User: The target is a DUF1273 domain-containing protein from an Oscillospiraceae bacterium.

Target sequence: MVCTFFGHSNTPYTIKATLKTILIDLIENKKVNMFYVGNEGSFDRMARDLLKELKTTHRINYYVVLAYIPQKSDDNDYTDSIYFDELNSKPHRVRIVERNKLMINKSDVVVTYVTHITGGASEFKALAERKGKIVINVSKF

Starting minibinder: MSLEEMEAELVERVDELEAEFPPDAARELDRIFNHGIIRYVTADPDDDGTPEAVAEQRAILAELRREIDEFARAVGAQ

Predicted complex (target, then binder):
Amino acid sequence: MVCTFFGHSNTPYTIKATLKTILIDLIENKKVNMFYVGNEGSFDRMARDLLKELKTTHRINYYVVLAYIPQKSDDNDYTDSIYFDELNSKPHRVRIVERNKLMINKSDVVVTYVTHITGGASEFKALAERKGKIVINVSKF
Amino acid sequence: MSLEEMEAELVERVDELEAEFPPDAARELDRIFNHGIIRYVTADPDDDGTPEAVAEQRAILAELRREIDEFARAVGAQ
């Protein structure tokens, strides 16, 4: 199974231990072995850091899904990153939103940190629910 | 006008306004646009293109255009 993530950009790091427990359960008991994670804030960063750690002890793969192709002068490490070619037909200004929809469409499970009904994370959580995905909201733990 | 043409025209208008707006107004314009685009993209969750979904998406883009025009007038009136 495949999992992706949406959370508020200012998600508190105090939830990291709970998130790790949820990810281990998904890997071991729900047979999740592929993860797509964004690069837009603290929840995404927490998820990426945990997946990098868990890859050393579990048979999983993960990708940081880019909305834009990196510039050559960029010094960042992109060895764990991918870009969906479906975005090439989309205007640059809408690619983050389209990337997020693609991550949901390619996933069976969506792990969220959503504490309020406003903002992008809440909207994508609602989309995942409407599409019948398994939604696990970390803020409910 | 097709949904694709409506979207492209709206992106072009946002690009033009952003280039002329002061930084705080450009950030608010971006917030308005992104919220509307999320609504537009999620209105056809399975990408089915049904007449009902297309009609909703057309209404969302029309509403977003009005919101952007109203915001642009407010910025220009200052």

Model: Every structure and binding outcome here is a computer prediction, not a measurement.

User: How does predicted affinity change with I38V in the binder?

Model: It holds steady. Like Ile38, the smaller Val38 rests against the target's Val97, Glu123 and Phe124, so the extra carbon seems dispensable here. The starting design remains the running best.

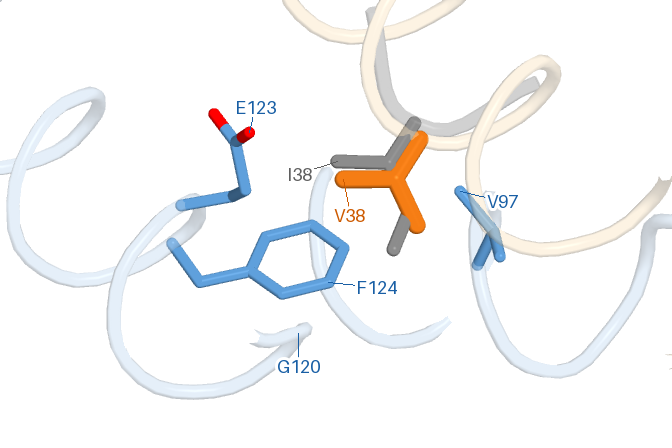
I38V beside target Val97, Gly120, Glu123 and Phe124, with the old side chain gray, the new one orange and the target's residues blue. The close-ups each come from a single predicted structure, whose polar contacts are dashed; the description keeps to bonds found in a majority of the models.

User: Say we engineer in D30W+V41N. Gain, loss, or no real change?

Model: A large predicted loss. Binder Asp30 forms a salt bridge with target Arg93, while Val41 lies against target Val97, Glu98 and Lys101. The mutations remove a charge and make a nonpolar contact polar. Either could matter, but the model finds no reliable placement for this variant.

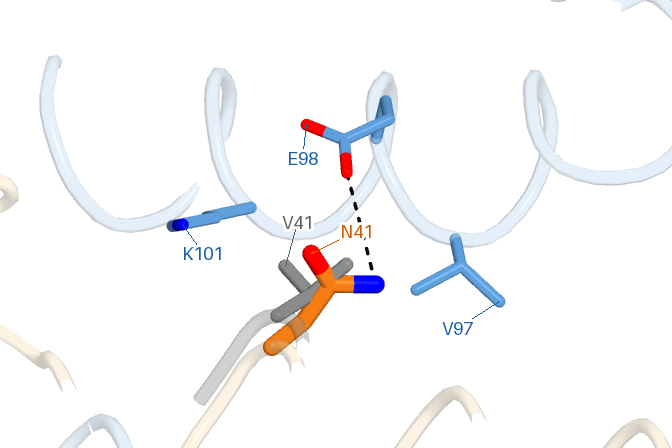
V41N with target Val97, Glu98 and Lys101.

User: What is the expected outcome of E7N+D15S+D30E, relative to the running best?

Model: Likely much impaired. Binder Asp15 and Asp30 both pair with target Arg93; one loses its charge and the other lengthens, which may disturb that cluster. Glu7, near target Glu98, also turns neutral. The binding arrangement is too uncertain to single out a cause.

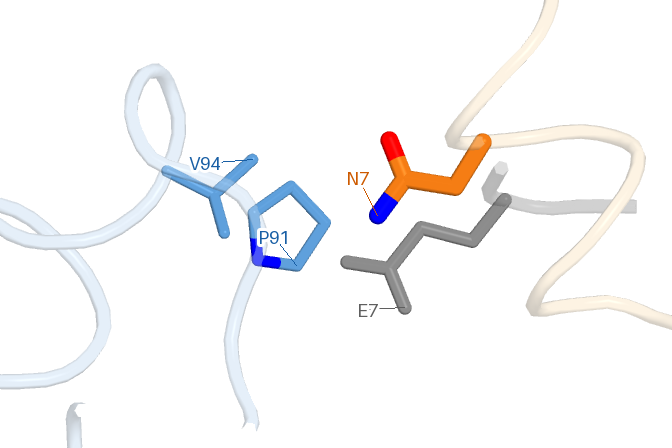
E7N with target Pro91 and Val94.

User: What happens to binding when the binder carries F33Y+D44E+D47N?

Model: It probably deteriorates sharply. In the running best, Phe33 sits against target Arg93 and Val94, Asp44's backbone hydrogen-bonds to target Lys101, and Asp47 makes a salt bridge with that lysine. No dependable complex emerges to show which change hurts.

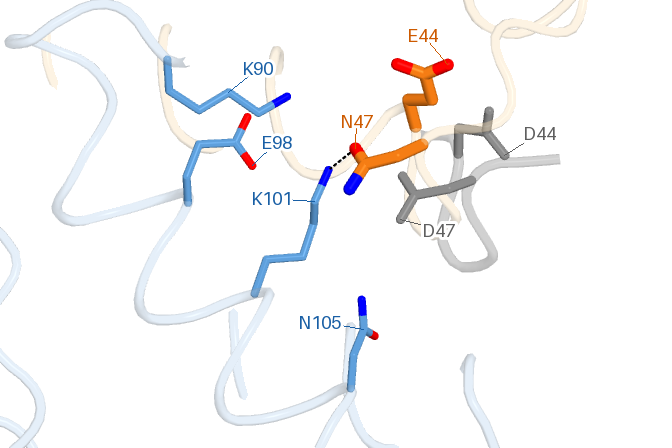
D47N and D44E with target Lys90, Glu98, Lys101 and Asn105.

User: Describe the change in predicted affinity from D15T+D44Y.

Model: It falls. Binder Thr15 offers target Arg93 a hydrogen bond in place of a salt bridge. Tyr44 only grazes target Lys101 and Leu127, without Asp44's backbone hydrogen bond. Removing two acids that face basic residues is a plausible cost.

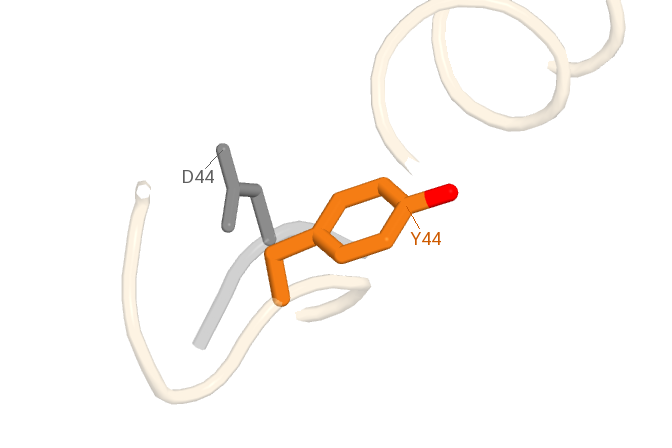
D44Y, with no target residue near enough to be drawn.

User: Suppose we make E7K. Gain, loss, or no real change?

Model: A large loss is predicted. Binder Glu7 sits near the like-charged target Glu98, but Lys7 ends up near target Lys90, exchanging one possible repulsion for another. Binder Val41 also loses its backbone hydrogen bond to target Lys101.

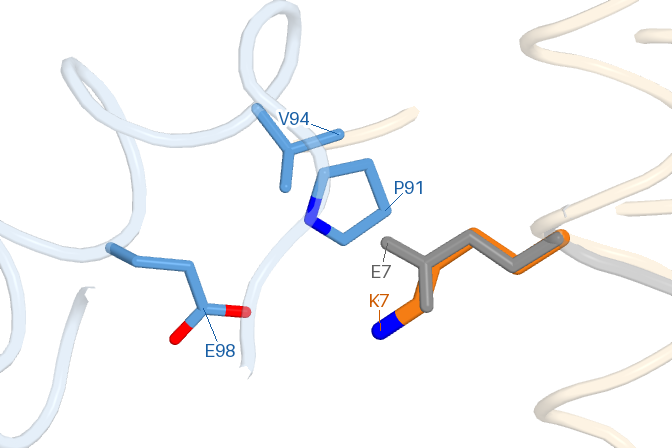
E7K with target Pro91, Val94 and Glu98.

User: How should V41L compare with the running best?

Model: Likely impaired. Binder Leu41 still meets target Val97 and Lys101, but lacks valine's contact with Glu98 and its backbone hydrogen bond to Lys101. The longer side chain may fit this spot less snugly.

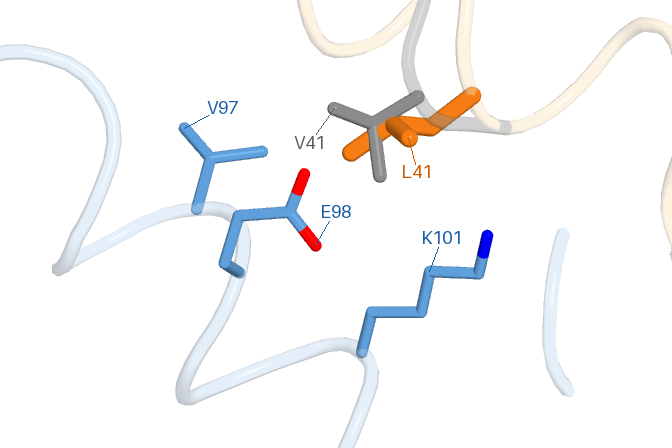
V41L with target Val97, Glu98 and Lys101.

User: What happens to binding with P45M?

Model: It probably improves, making this the running best. Binder Pro45 touches target Arg130 and Lys131. Met45 keeps the backbone hydrogen bond to Lys131 and lies against Lys101, Leu127 and Lys131, where a flexible nonpolar chain plausibly suits the leucine and the lysines' hydrocarbon stems.

Nearby, binder Asp44 takes over from Asp47 in pairing with target Lys101, Asp46 gains a salt bridge to target Arg130, and Val41 gives up its backbone hydrogen bond.

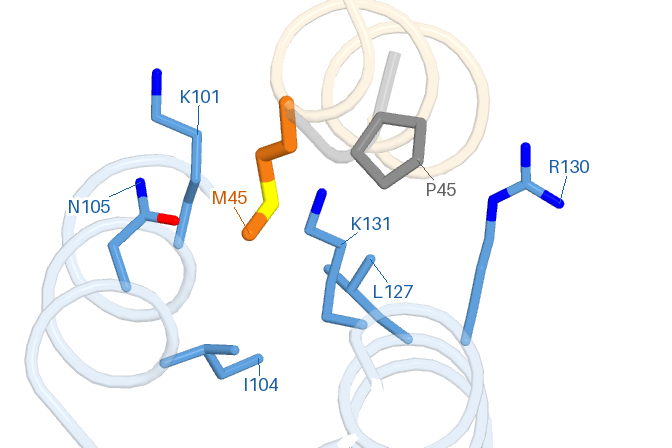
P45M with target Lys101, Ile104, Leu127, Arg130 and Lys131.

User: How does predicted affinity respond to T42M+M45D+D46Q?

Model: It falls steeply. Binder Met42 keeps threonine's partners, target Leu127 and Arg130. Asp45 gains a hydrogen bond to target Asn105 and a salt bridge to Lys131, but leaves Leu127. Gln46 loses aspartate's salt bridges to target Arg130 and Lys131. The new polar contacts apparently cannot cover the combined losses.

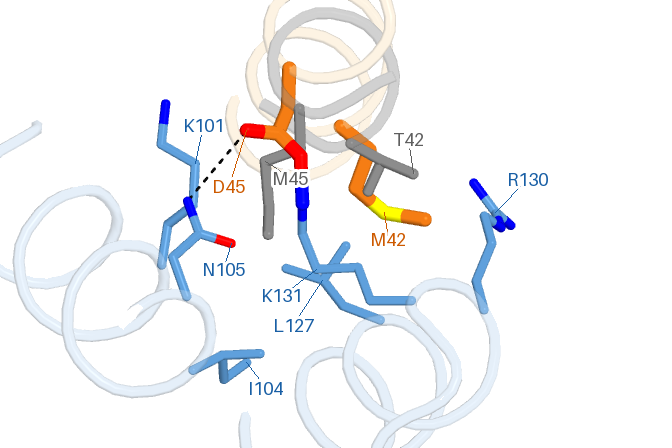
M45D and T42M with target Lys101, Asn105, Leu127, Arg130 and Lys131.

User: Say we introduce E7A+E18T+D44N. Gain, loss, or no real change?

Model: A large predicted loss. Binder Ala7 has no stable partner, Thr18 reduces a salt bridge with target Arg93 to a hydrogen bond, and Asn44 merely brushes target Lys101, its former ionic partner. Binder Ile37 also leaves target Val94 and Val97. Losing three acids at once may be too much for this basic surface.

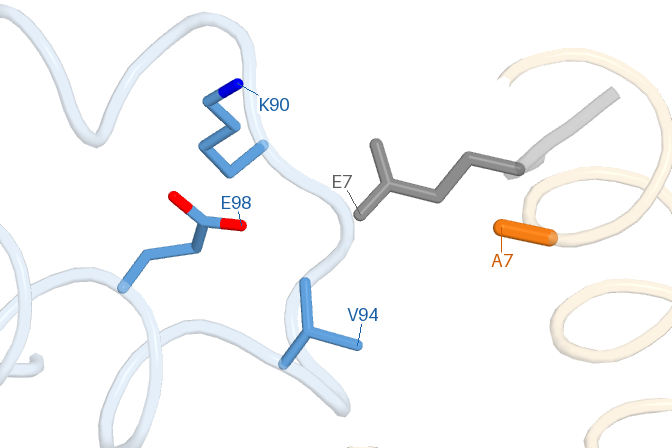
E7A with target Lys90, Val94 and Glu98.

User: What is expected of H35L against the running best?

Model: Binding is likely impaired. Binder His35 hydrogen-bonds to target Glu123. Leucine's side chain cannot, and its new contact with target Gly119 seems a poor substitute.

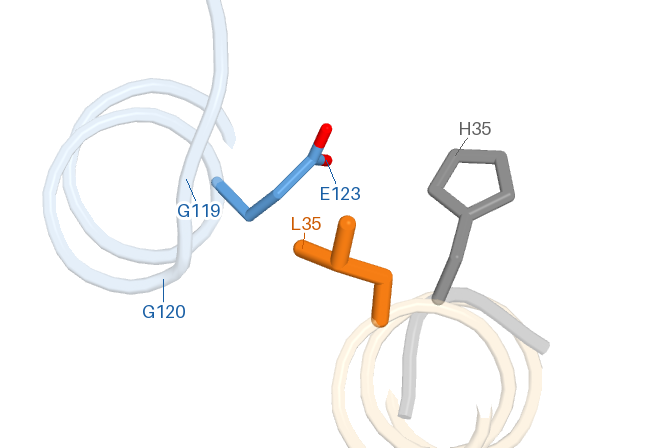
H35L with target Gly119, Gly120 and Glu123.

User: What happens when the binder carries E7Q+I37F+V41P?

Model: Binding probably deteriorates badly, and the binder shifts position. Gln7 only skims target Lys90 and Val94. Phe37 retains target Val94 and Val97, adding Glu98 and a backbone hydrogen bond to Lys101. Pro41, however, loses valine's contacts, and binder residues 42 and 44 lose theirs too. Proline may distort the binder's second helix, though its effect is not isolated.

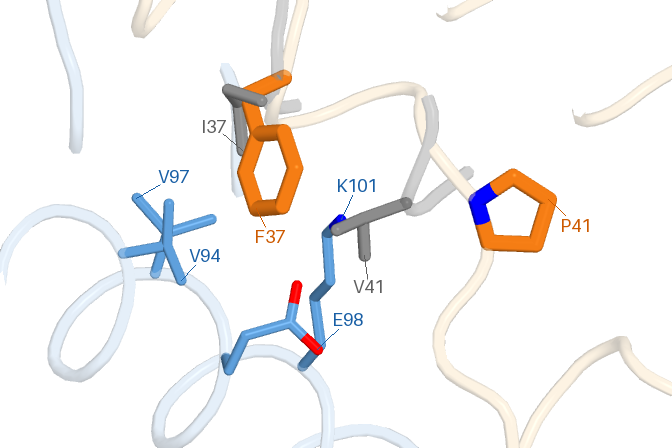
I37F and V41P with target Val94, Val97, Glu98 and Lys101.

User: Describe what I37Q+T42V+D44E does to predicted affinity.

Model: It rises, and all three mutations join the running best. Binder Gln37 keeps isoleucine's contacts with target Val94 and Val97 and adds a hydrogen bond to Val94's backbone. Val42, lacking threonine's hydroxyl, trades target Arg130 for Glu123 and Phe124 while keeping Leu127. Glu44 preserves the salt bridge to target Lys101, though it nears the acidic Glu98.

The binder also loses the His35 hydrogen bond and the salt bridge from Asp46 to target Lys131. No one mutation can take the credit.

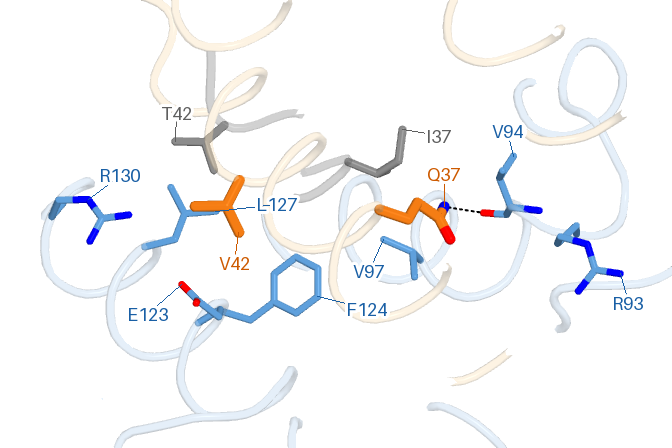
I37Q and T42V with target Val94, Val97, Glu123, Phe124 and Leu127.

User: Suppose we add E18L+V41I. Gain, loss, or no real change?

Model: A large loss, by prediction. Binder Leu18 cannot form glutamate's salt bridge and scarcely reaches target Arg93. Ile41 keeps valine's partners, target Val97, Lys101 and Phe124. The missing charge is the more visible suspect, but extra bulk at 41 may contribute.

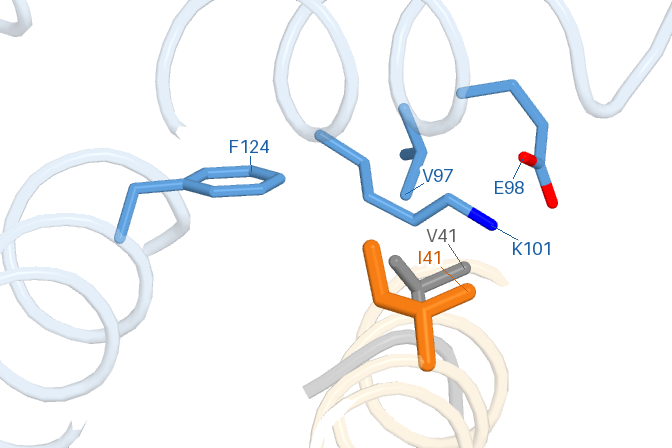
V41I with target Val97, Glu98, Lys101 and Phe124.

User: How is M45Q expected to compare with the running best?

Model: Likely much impaired. Binder Met45 now lies against target Lys101, Ile104 and Leu127. Gln45 stays by Lys101 and hydrogen-bonds to target Lys131, but leaves both nonpolar residues, while Val42 loses target Glu123 and Phe124. Glutamine has a similar length, so its polarity is the likely problem.

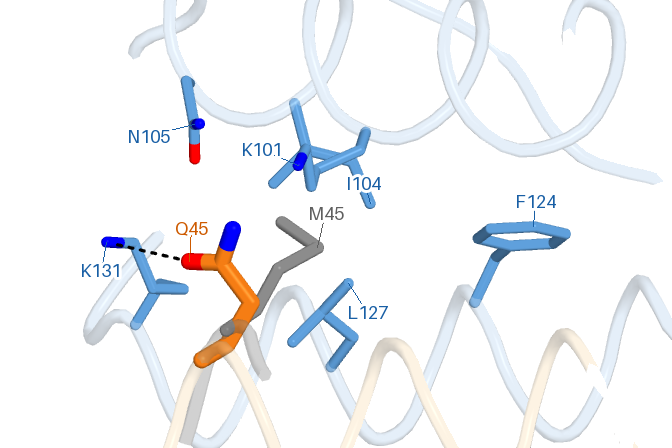
M45Q with target Lys101, Ile104, Leu127 and Lys131.

User: What happens to binding with V11A+V42T?

Model: It probably stays level, so the running best is unchanged. Binder Ala11 keeps target Pro91 but loses Arg93, and Thr42 keeps only target Leu127. Meanwhile, binder His35 regains its hydrogen bond to target Glu123 and Glu7 meets target Val94, perhaps balancing the losses.

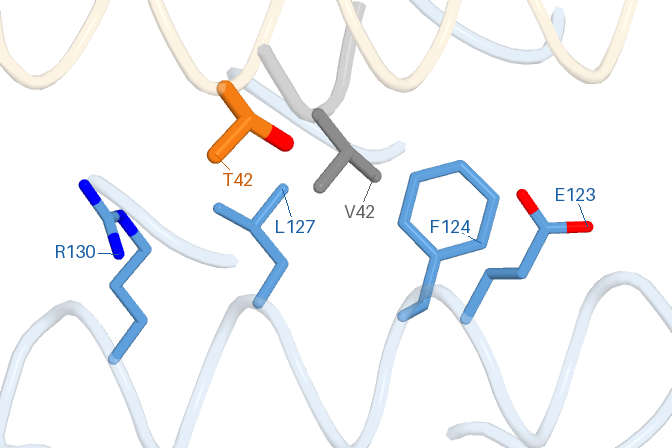
V42T with target Glu123, Phe124, Leu127 and Arg130.

User: How does predicted affinity change with M45I?

Model: It falls. Binder Ile45 retains target Lys101, Leu127 and the backbone hydrogen bond to Lys131, but misses Ile104. Binder Ile38 and Val42 also lose target Phe124. This suggests that methionine's reach matters along with its nonpolar character.

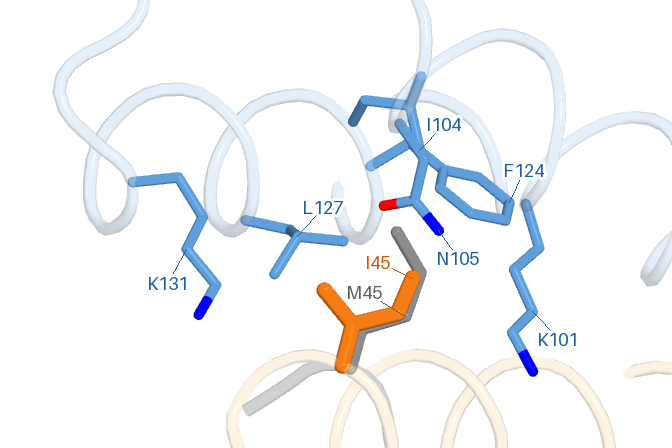
M45I with target Lys101, Ile104, Phe124, Leu127 and Lys131.

User: Say we engineer in V11A+D46E. Gain, loss, or no real change?

Model: A predicted gain, and both mutations enter the running best. Binder Ala11 keeps target Pro91 and Arg93 this time. The longer Glu46 preserves the salt bridge to target Arg130 and also lies against Leu127 and Arg130. Elsewhere, binder Glu4 pairs with target Lys90 and Glu7 meets target Val94. V11A brought no gain alongside V42T, which hints at Glu46 without isolating it.

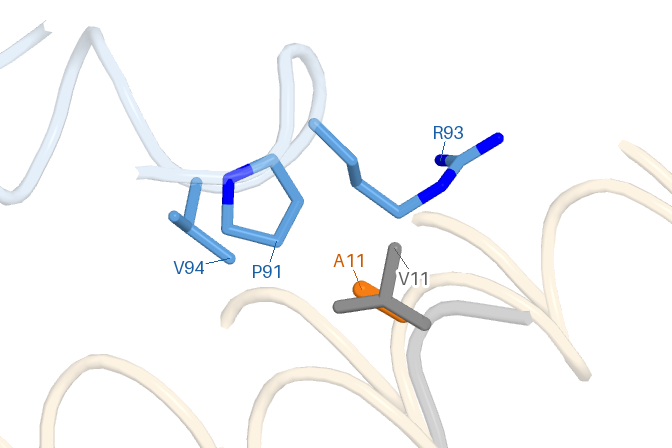
V11A with target Pro91, Arg93 and Val94.

User: What is the expected outcome of F33Y+I38V against the running best?

Model: Likely much impaired. Both binder positions keep their partners: target Arg93 and Val94 for Tyr33, and Val97, Gly120, Glu123 and Phe124 for Val38. Yet the binder's first helix loses contacts at Glu4, Glu7 and Ala11. I38V alone was neutral in the starting design, so suspicion falls on tyrosine's hydroxyl, though the local contacts do not explain the drop.

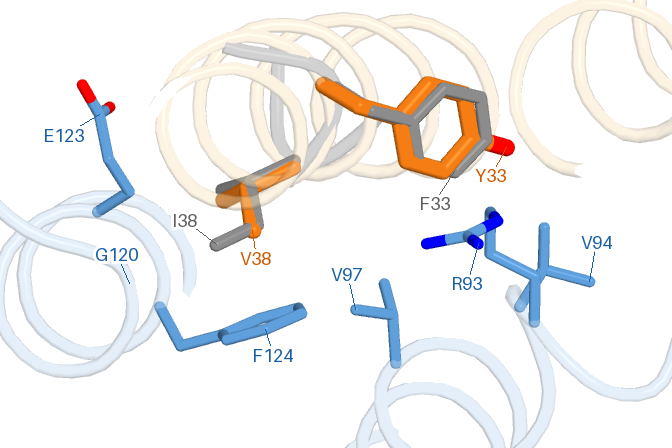
I38V and F33Y with target Arg93, Val94, Val97, Gly120, Glu123 and Phe124.

User: Which design comes out best overall?

Model: The one carrying V11A+I37Q+T42V+D44E+P45M+D46E. It is predicted to bind far better than the start, with a confidently modelled interface.

Its sequence: MSLEEMEAELAERVDELEAEFPPDAARELDRIFNHGQIRYVVAEMEDDGTPEAVAEQRAILAELRREIDEFARAVGAQ

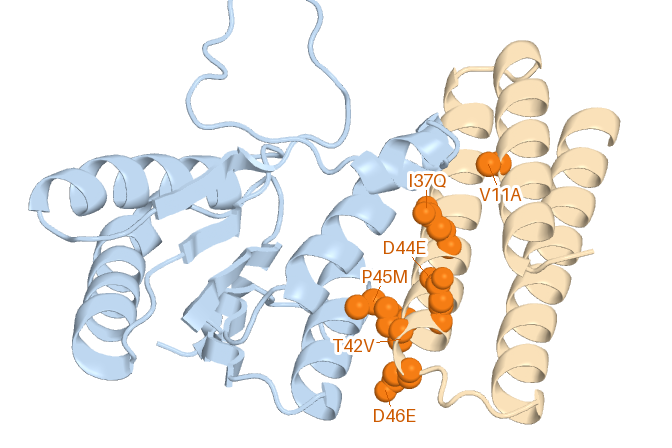
The final complex, with the target pale blue, the binder pale orange and side chains that differ from the start as orange spheres.

User: What does this target want from a binder?

Model: The predictions favor acids facing its basic residues: binder Asp15, Glu18 and Asp30 around target Arg93, Glu44 at Lys101, Glu46 at Arg130 and Glu4 at Lys90. They also favor keeping binder Glu7 despite nearby target Glu98, since every step replacing it fares much worse, though only lysine is tested alone.

Between these charges, they favor nonpolar binder side chains: Phe33 on target Arg93 and Val94, Ile38 and a compact Val41 on Val97 and Phe124, and Val42 on Leu127. Binder Gln37 adds a hydrogen bond to the target's backbone. The clearest single preference is at binder position 45, for a long, flexible methionine reaching target Ile104 and Leu127.

They disfavor polar or branched replacements for Met45, lysine at 7, and leucine at 35 or 41. On evidence from combined mutations only, they also argue against neutralizing the acids around target Arg93, proline at binder position 41 and tyrosine at 33.